Mutating a minibinder against a GAF domain protein

The target was a GAF domain-containing protein from Comamonadaceae, possibly one domain of a longer chain. Its site was a largely helical surface, with hydrophobic side chains bordered by charged ones. The structures and binding effects described here, however plausible, were computed and never measured.

Target sequence: MFLDYDPDDLDVTISELLVATSDSADPDLPPAVPAVLKLLRNRLGMDVAFVSQIADGRRTIKAVDSAPDFAPLQEGTSDPVEETWCQRVVEGRLPERMENAAAYVASGKAPKPEFPIGTHLSTPVRLPEGTVYGTLCCFSRGIRADADIDRLRYTANLLASRLALRPEGSQPED

Starting binder, 78 residues: DDDDEINESILFLLEIIEWFYSDDDPDIRDAARLVREIVENGGSEKEKRRVARRIRYYIKNGKNPRIARALLRILELL

The predicted pose of the binder on its target:
Amino acid sequence: MFLDYDPDDLDVTISELLVATSDSADPDLPPAVPAVLKLLRNRLGMDVAFVSQIADGRRTIKAVDSAPDFAPLQEGTSDPVEETWCQRVVEGRLPERMENAAAYVASGKAPKPEFPIGTHLSTPVRLPEGTVYGTLCCFSRGIRADADIDRLRYTANLLASRLALRPEGSQPED
Amino acid sequence: DDDDEINESILFLLEIIEWFYSDDDPDIRDAARLVREIVENGGSEKEKRRVARRIRYYIKNGKNPRIARALLRILELL
Repeated sequence: MFLDYDPDDLDVTISELLVATSDSADPDLPPAVPAVLKLLRNRLGMDVAFVSQIADGRRTIKAVDSAPDFAPLQEGTSDPVEETWCQRVVEGRLPERMENAAAYVASGKAPKPEFPIGTHLSTPVRLPEGTVYGTLCCFSRGIRADADIDRLRYTANLLASRLALRPEGSQPED
Repeated sequence: DDDDEINESILFLLEIIEWFYSDDDPDIRDAARLVREIVENGGSEKEKRRVARRIRYYIKNGKNPRIARALLRILELL
């Protein structure tokens, strides 16, 4: 219960936001994203929170916050979208809230993961013009029956607004 | 530019804190809102000191002193 909460880490992350850019932060994301992911992960009692981008048939991990003893994802890794749970959520083939993800794996609706996933939350990051940037996700190794999808959705909507405000340096297909 | 991007990122974080704690801790909600208003509108040193004093009270007496301390750090860097 209290073991996954570390507010001192949040204080450090906020200081890093205000005085220097993080090497682990993607330059296309708002600098606050690492702090937001840490706050979200701690508030929801999860082990991992991350932002992914879906583009050109691939899902790329753009930012991750992980519990100290469990870091299964690495920023910058990329997989074909058809192998990802993220794409299935965007398409409506998996629900945004899977309290017990093992049931979806057993039924064949979700591909088997390479690491333990109990509760999994994922919601599209939809830009104001309607394009899906990717997903905002979090999960735990164990079951979190009270995991709050509304905080995840609010965070994704606000992230989408912030992404839309950034200077255009890439192709419109974003 | 860098100042505008940092301010937008601070506003992002403050809006999240304000919303996340609105049911659980109205003091944190209100503190986050006050800091956000200073980021959005600017604030005199007198206003910043007044808000800082209120946040220090929440650090000492509130339900979520660690989040209150994070808010104070944001304010002190503005």

Binder helix 1 lay along target V36, L39, L158 and their neighbours, within reach of R43, R151 and R162. Binder helix 4 met target D11, I14 and L18. Each mutant was made from the best design so far, called the parent, and compared with it.

The first mutation was W19N, in helix 1, where the tryptophan had rested against target D150, R151 and Y154. With it, predicted engagement was about the same, and the parent stayed. N19 still touched Y154. Elsewhere, binder F20 gained a backbone hydrogen bond to target R43, while binder E8 lost its salt bridge to target R162. The large ring appeared dispensable.

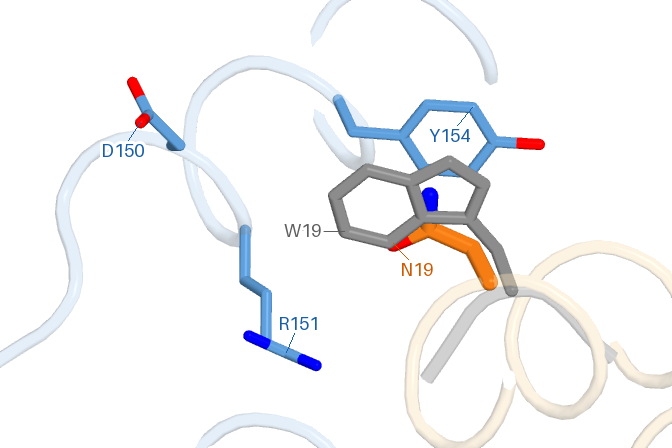
W19N beside target D150, R151 and Y154, with the old side chain gray, the new one orange and target residues blue. Dashes in these pictures mark polar contacts in a single prediction; the text goes by what most predictions agree on, which may be fewer bonds.

F12E and R69Y came together. F12, in helix 1, had nestled among target P30, V36, L158, L159 and R162, while R69, in helix 4, only grazed target D11. The mutant was predicted to perform far worse than the parent and had no reliable bound pose. Burying a carboxylate among hydrophobic side chains was a likely cause, though R69Y may have contributed.

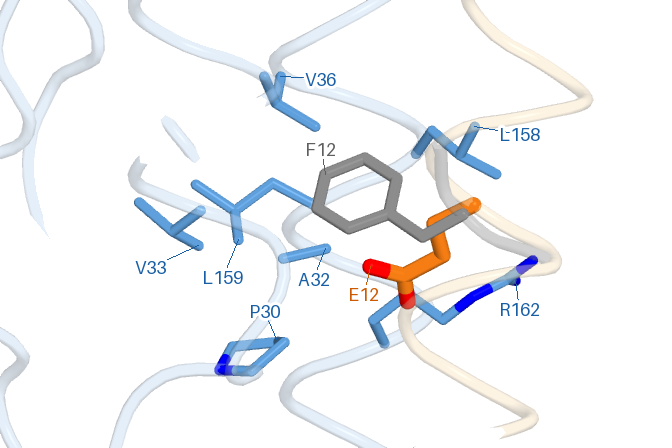
F12E laid onto the parent's pose, among target residues including P30, V36, L158, L159 and R162.

S9I replaced a helix 1 serine that touched target P31 and A32 and hydrogen bonded to the A32 backbone. It yielded a binder expected to grip far less firmly, which could not be placed with confidence. Isoleucine cannot make that side-chain bond, and its branching may have crowded the target backbone.

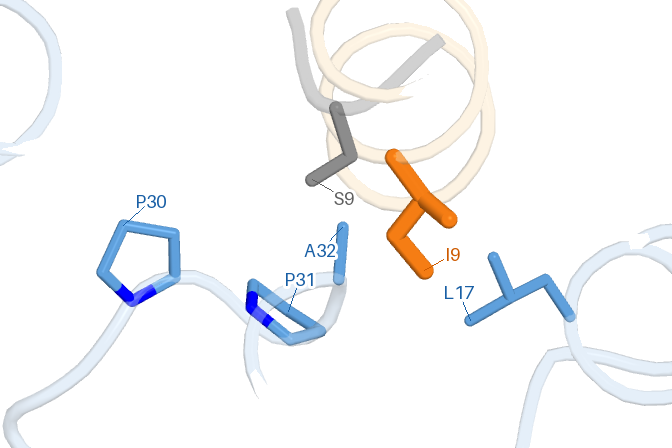
S9I near target L17, P30, P31 and A32.

R66E reversed a charge in helix 4, where the arginine had brushed target D11. The computed verdict was a gain, and this mutant became the parent. E66 leaned on target L10 but also sat near the like charge of target D9, so the contacts did not readily explain the result.

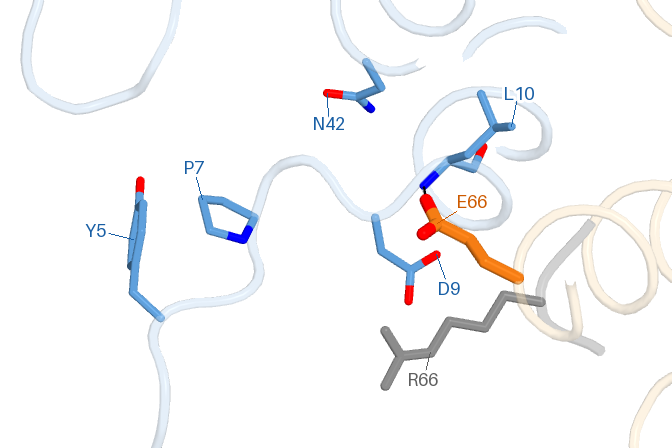
R66E with target Y5, P7, D9, L10 and N42.

Next were I16Q and R73M. I16, in helix 1, had sat against target L39, Y154, T155 and L158. R73, in helix 4, had touched target D11 and S15 and hydrogen bonded to S15. The outcome was a large decline in predicted binding, with no dependable pose. A polar amide probably suited the hydrophobic surroundings of position 16 poorly, but the mutations were not tested apart.

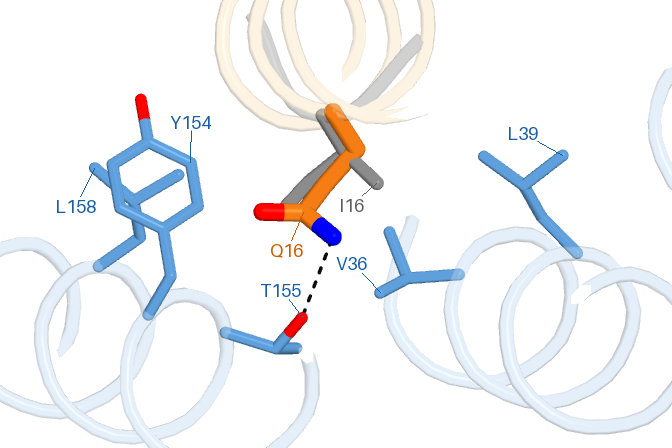
I16Q among target V36, L39, Y154, T155 and L158.

F12M exchanged the ring lying between target P30, V36, L158, L159 and R162 for a flexible, nonpolar chain. Modelled engagement was roughly preserved, and the parent was kept. M12 reached P30, L158 and R162, though binder I16 slipped away from target Y154 and T155. Set beside F12E, this suggested that nonpolar character mattered more here than aromaticity.

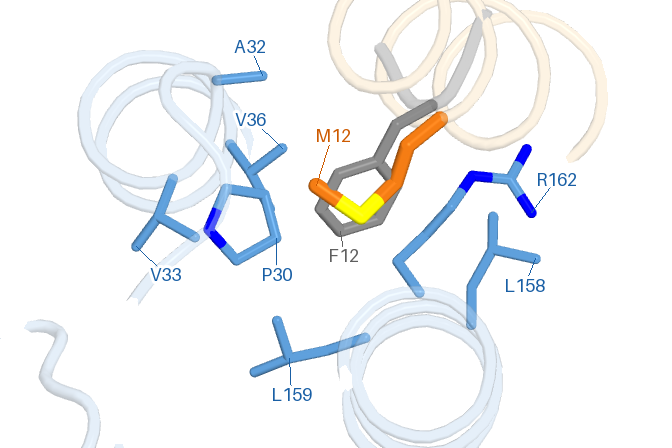
F12M among target residues including P30, V36, L158, L159 and R162.

E5L and F20W altered opposite ends of helix 1. E5 had touched target P31 and formed a salt bridge with R166, and F20 had lain against target L39, L40, R43 and R151. In the prediction, this mutant fared far worse than the parent. L5 lost the salt bridge and made only glancing contacts. W20 kept the old partners and added a hydrogen bond to target T155. The missing charge pair or strain from the larger ring could each have been responsible.

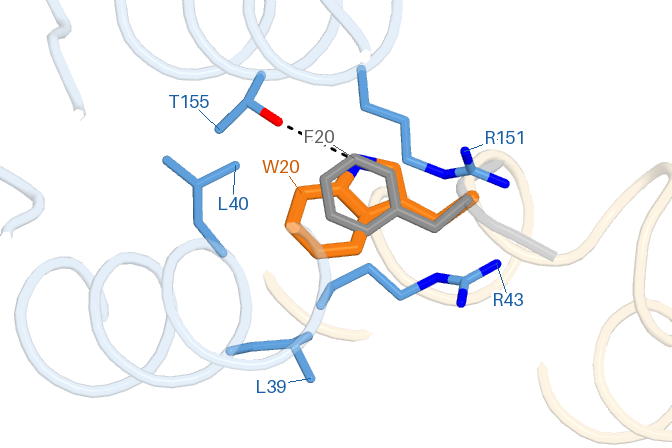
F20W with target L39, L40, R43, R151 and T155.

E8W and S9E changed neighbours in helix 1. E8 had formed a salt bridge with target R162, and S9 had touched target P31 and A32. The pair gave a weaker predicted grip. W8 merely skimmed target R162 and L165, whereas E9 touched P30, P31 and A32 and hydrogen bonded to the A32 backbone. Binder E5 also lost contact with P31. Extra bulk may have unsettled this end of the helix, though neither mutation could be singled out.

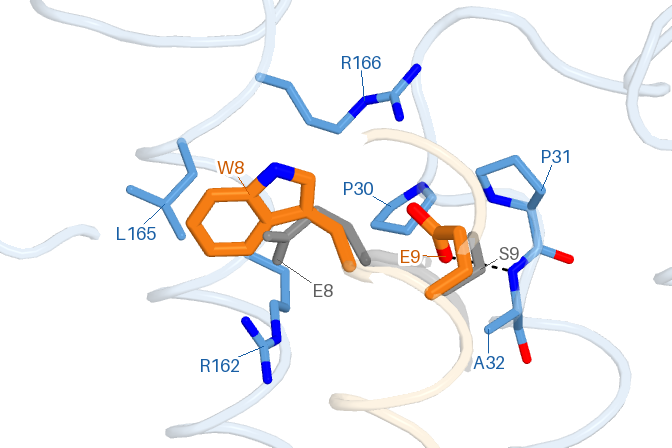
S9E and E8W near target P30, P31, A32, R162, L165 and R166.

I74Q put an amide in helix 4, where isoleucine had met target I14. The modelled verdict was a loss. Q74 still touched I14 and hydrogen bonded to target S15 and its backbone, but binder R73 lost its own bond to S15. The new bonds perhaps failed to repay the cost of stripping water from an amide beside a hydrophobic residue.

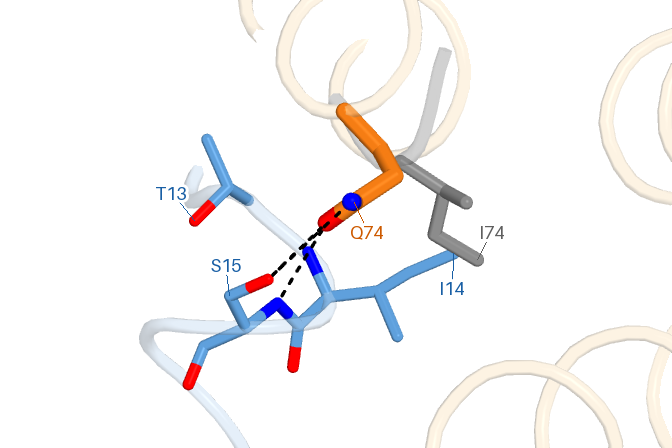
I74Q beside target T13, I14 and S15.

W19N was then tried with N7R, also in helix 1. N7 had no lasting target contact, and W19 in this parent rested on target R151 and Y154. Predicted binding improved, and both mutations were carried forward. R7 likewise made no lasting contact, N19 touched Y154, and binder F20 again gained a backbone hydrogen bond to target R43. W19N alone had been neutral, which hinted at a role for R7, but the parent had since changed and the contacts offered no clear explanation.

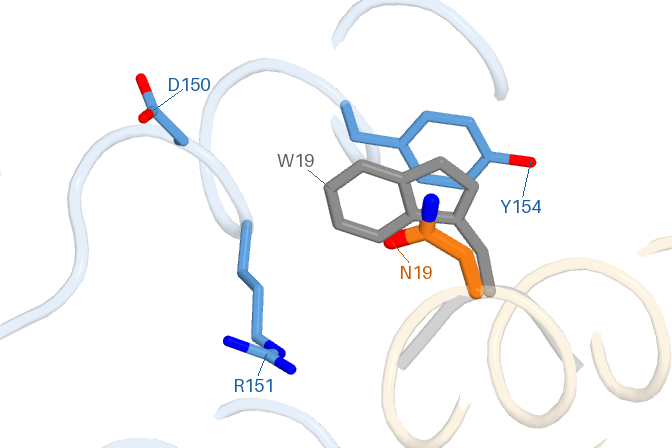
W19N with target D150, R151 and Y154.

Y21H and I67V followed. Y21, in helix 1, had lain against target R43, and I67, in helix 4, lightly touched target L10 and L39. Together they were expected to impair engagement. H21 held no stable contact, and V67 grazed only L10. New contacts elsewhere, including a salt bridge from binder D23 to target R151, did not compensate. Losing the tyrosine's stacking on arginine was one plausible cause, and the shorter side chain at 67 another.

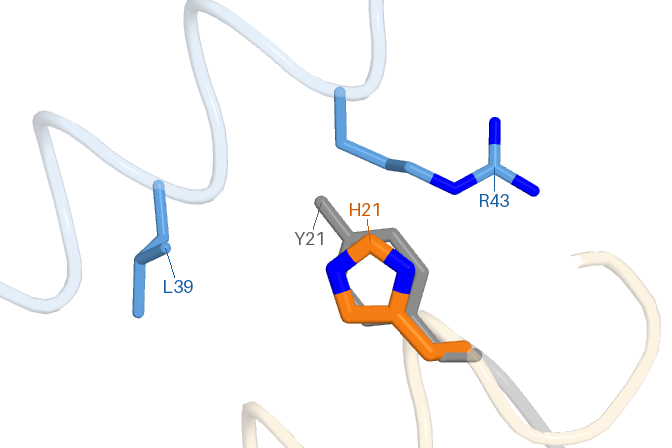
Y21H near target L39 and R43.

S9N returned to the serine beside target P31 and A32. Its computed performance was on par with the parent, which was retained. N9 kept both contacts and the hydrogen bond to the A32 backbone, and binder I17 now reached target L39. A compact polar residue seemed to fit where branched isoleucine had not.

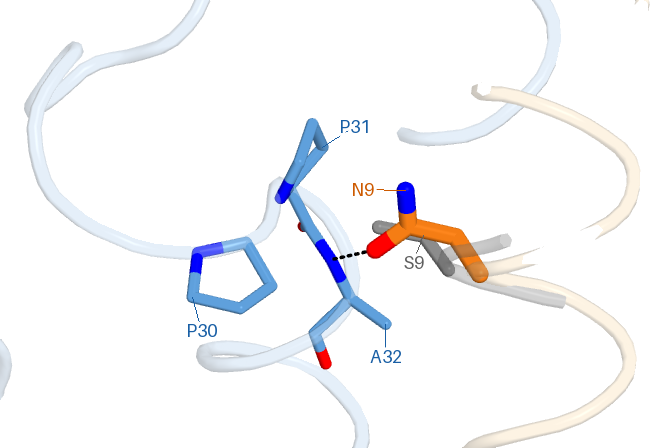
S9N beside target P30, P31 and A32.

L11E and R73I spanned both contacting helices. L11 had only brushed target R162, and R73 had hydrogen bonded to target S15. They yielded a binder predicted to grip far more firmly, and it became the parent. E11 still barely reached R162, while I73 settled against target D11 and I14. Binder F12 and L13 gained contact with target A32, and binder I17 with target L39. Meanwhile, binder E8 lost its salt bridge and binder S9 its hydrogen bond. Better nonpolar packing may have outweighed those losses, and E11 may have suited the nearby positive charge, but the credit belonged to the pair.

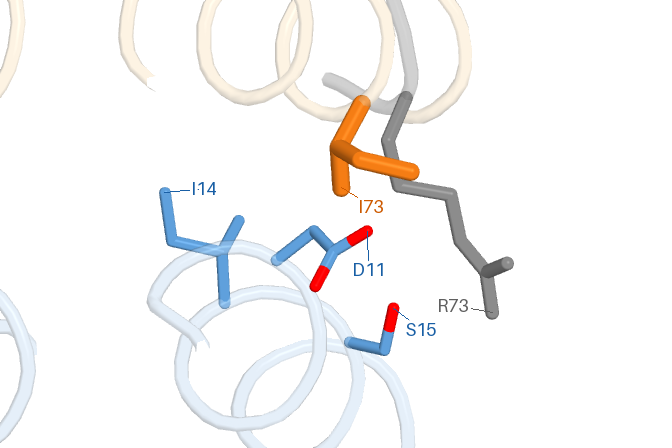
R73I with target D11, I14 and S15.

E8A was combined with F12M. E8 now made only a backbone hydrogen bond with target R162, and F12 sat among target P30, A32, V36, L158, L159 and R162. The predicted verdict was neutral, so neither mutation was kept. A8 retained the bond, which evidently needed no glutamate side chain, and M12 held the old contacts except P30.

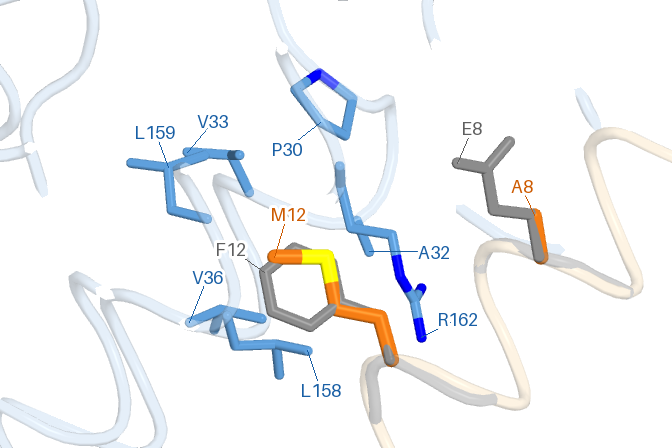
F12M and E8A with target residues including P30, A32, V36, L158, L159 and R162.

L13V shortened a helix 1 residue that rested on target A32 and A35. Modelled binding showed little change, and the parent stood. V13 only lightly touched those alanines and the surrounding hydrophobic residues, while binder L77 gained contact with target V19. A smaller nonpolar side chain seemed tolerable.

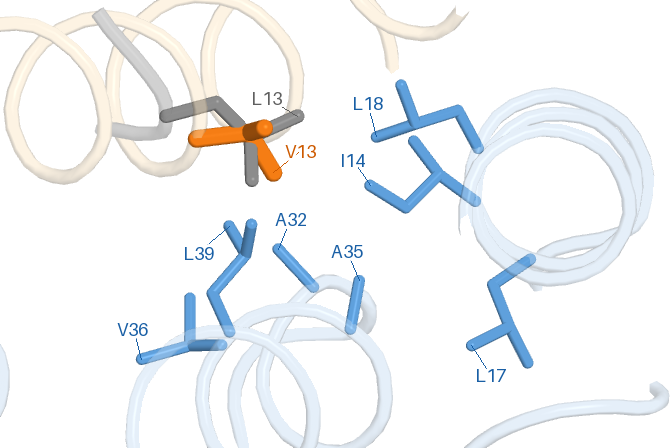
L13V among target I14, L17, L18, A32, A35, V36 and L39.

The best design carried N7R, L11E, W19N, R66E and R73I. It was predicted to bind far better than the starting design, with a confidently modelled interface.

Final binder: DDDDEIRESIEFLLEIIENFYSDDDPDIRDAARLVREIVENGGSEKEKRRVARRIRYYIKNGKNPEIARALLIILELL

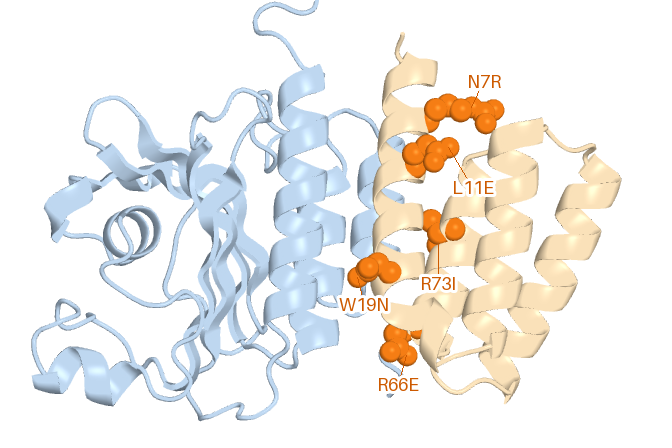
The final complex, with the target pale blue, the binder pale orange and side chains that differ from the start as orange spheres.

Overall, the predictions favored a hydrophobic face on binder helix 1. Phenylalanine or methionine served at 12, against target V36, L158 and L159, and leucine or valine at 13. I16, I17 and F20 covered the area around target L39. At the edges, binder E5 and E15 paired with target R166 and R162, and binder Y21 lay on target R43. Position 9 accepted serine or asparagine, position 8 tolerated alanine, and N19 hydrogen bonded to target R151 in the final model. On helix 4, the predictions favored nonpolar residues facing target I14 and L18, as with I73, I74 and L77, along with glutamate at 66.

The clearest things to avoid were isoleucine at 9 and glutamine at 74. Evidence from paired mutations also argued, less firmly, against charged or polar residues at 12 and 16, tryptophan at 8 or 20, and giving up E5 or Y21. Added hydrogen bonds did not by themselves improve predicted binding.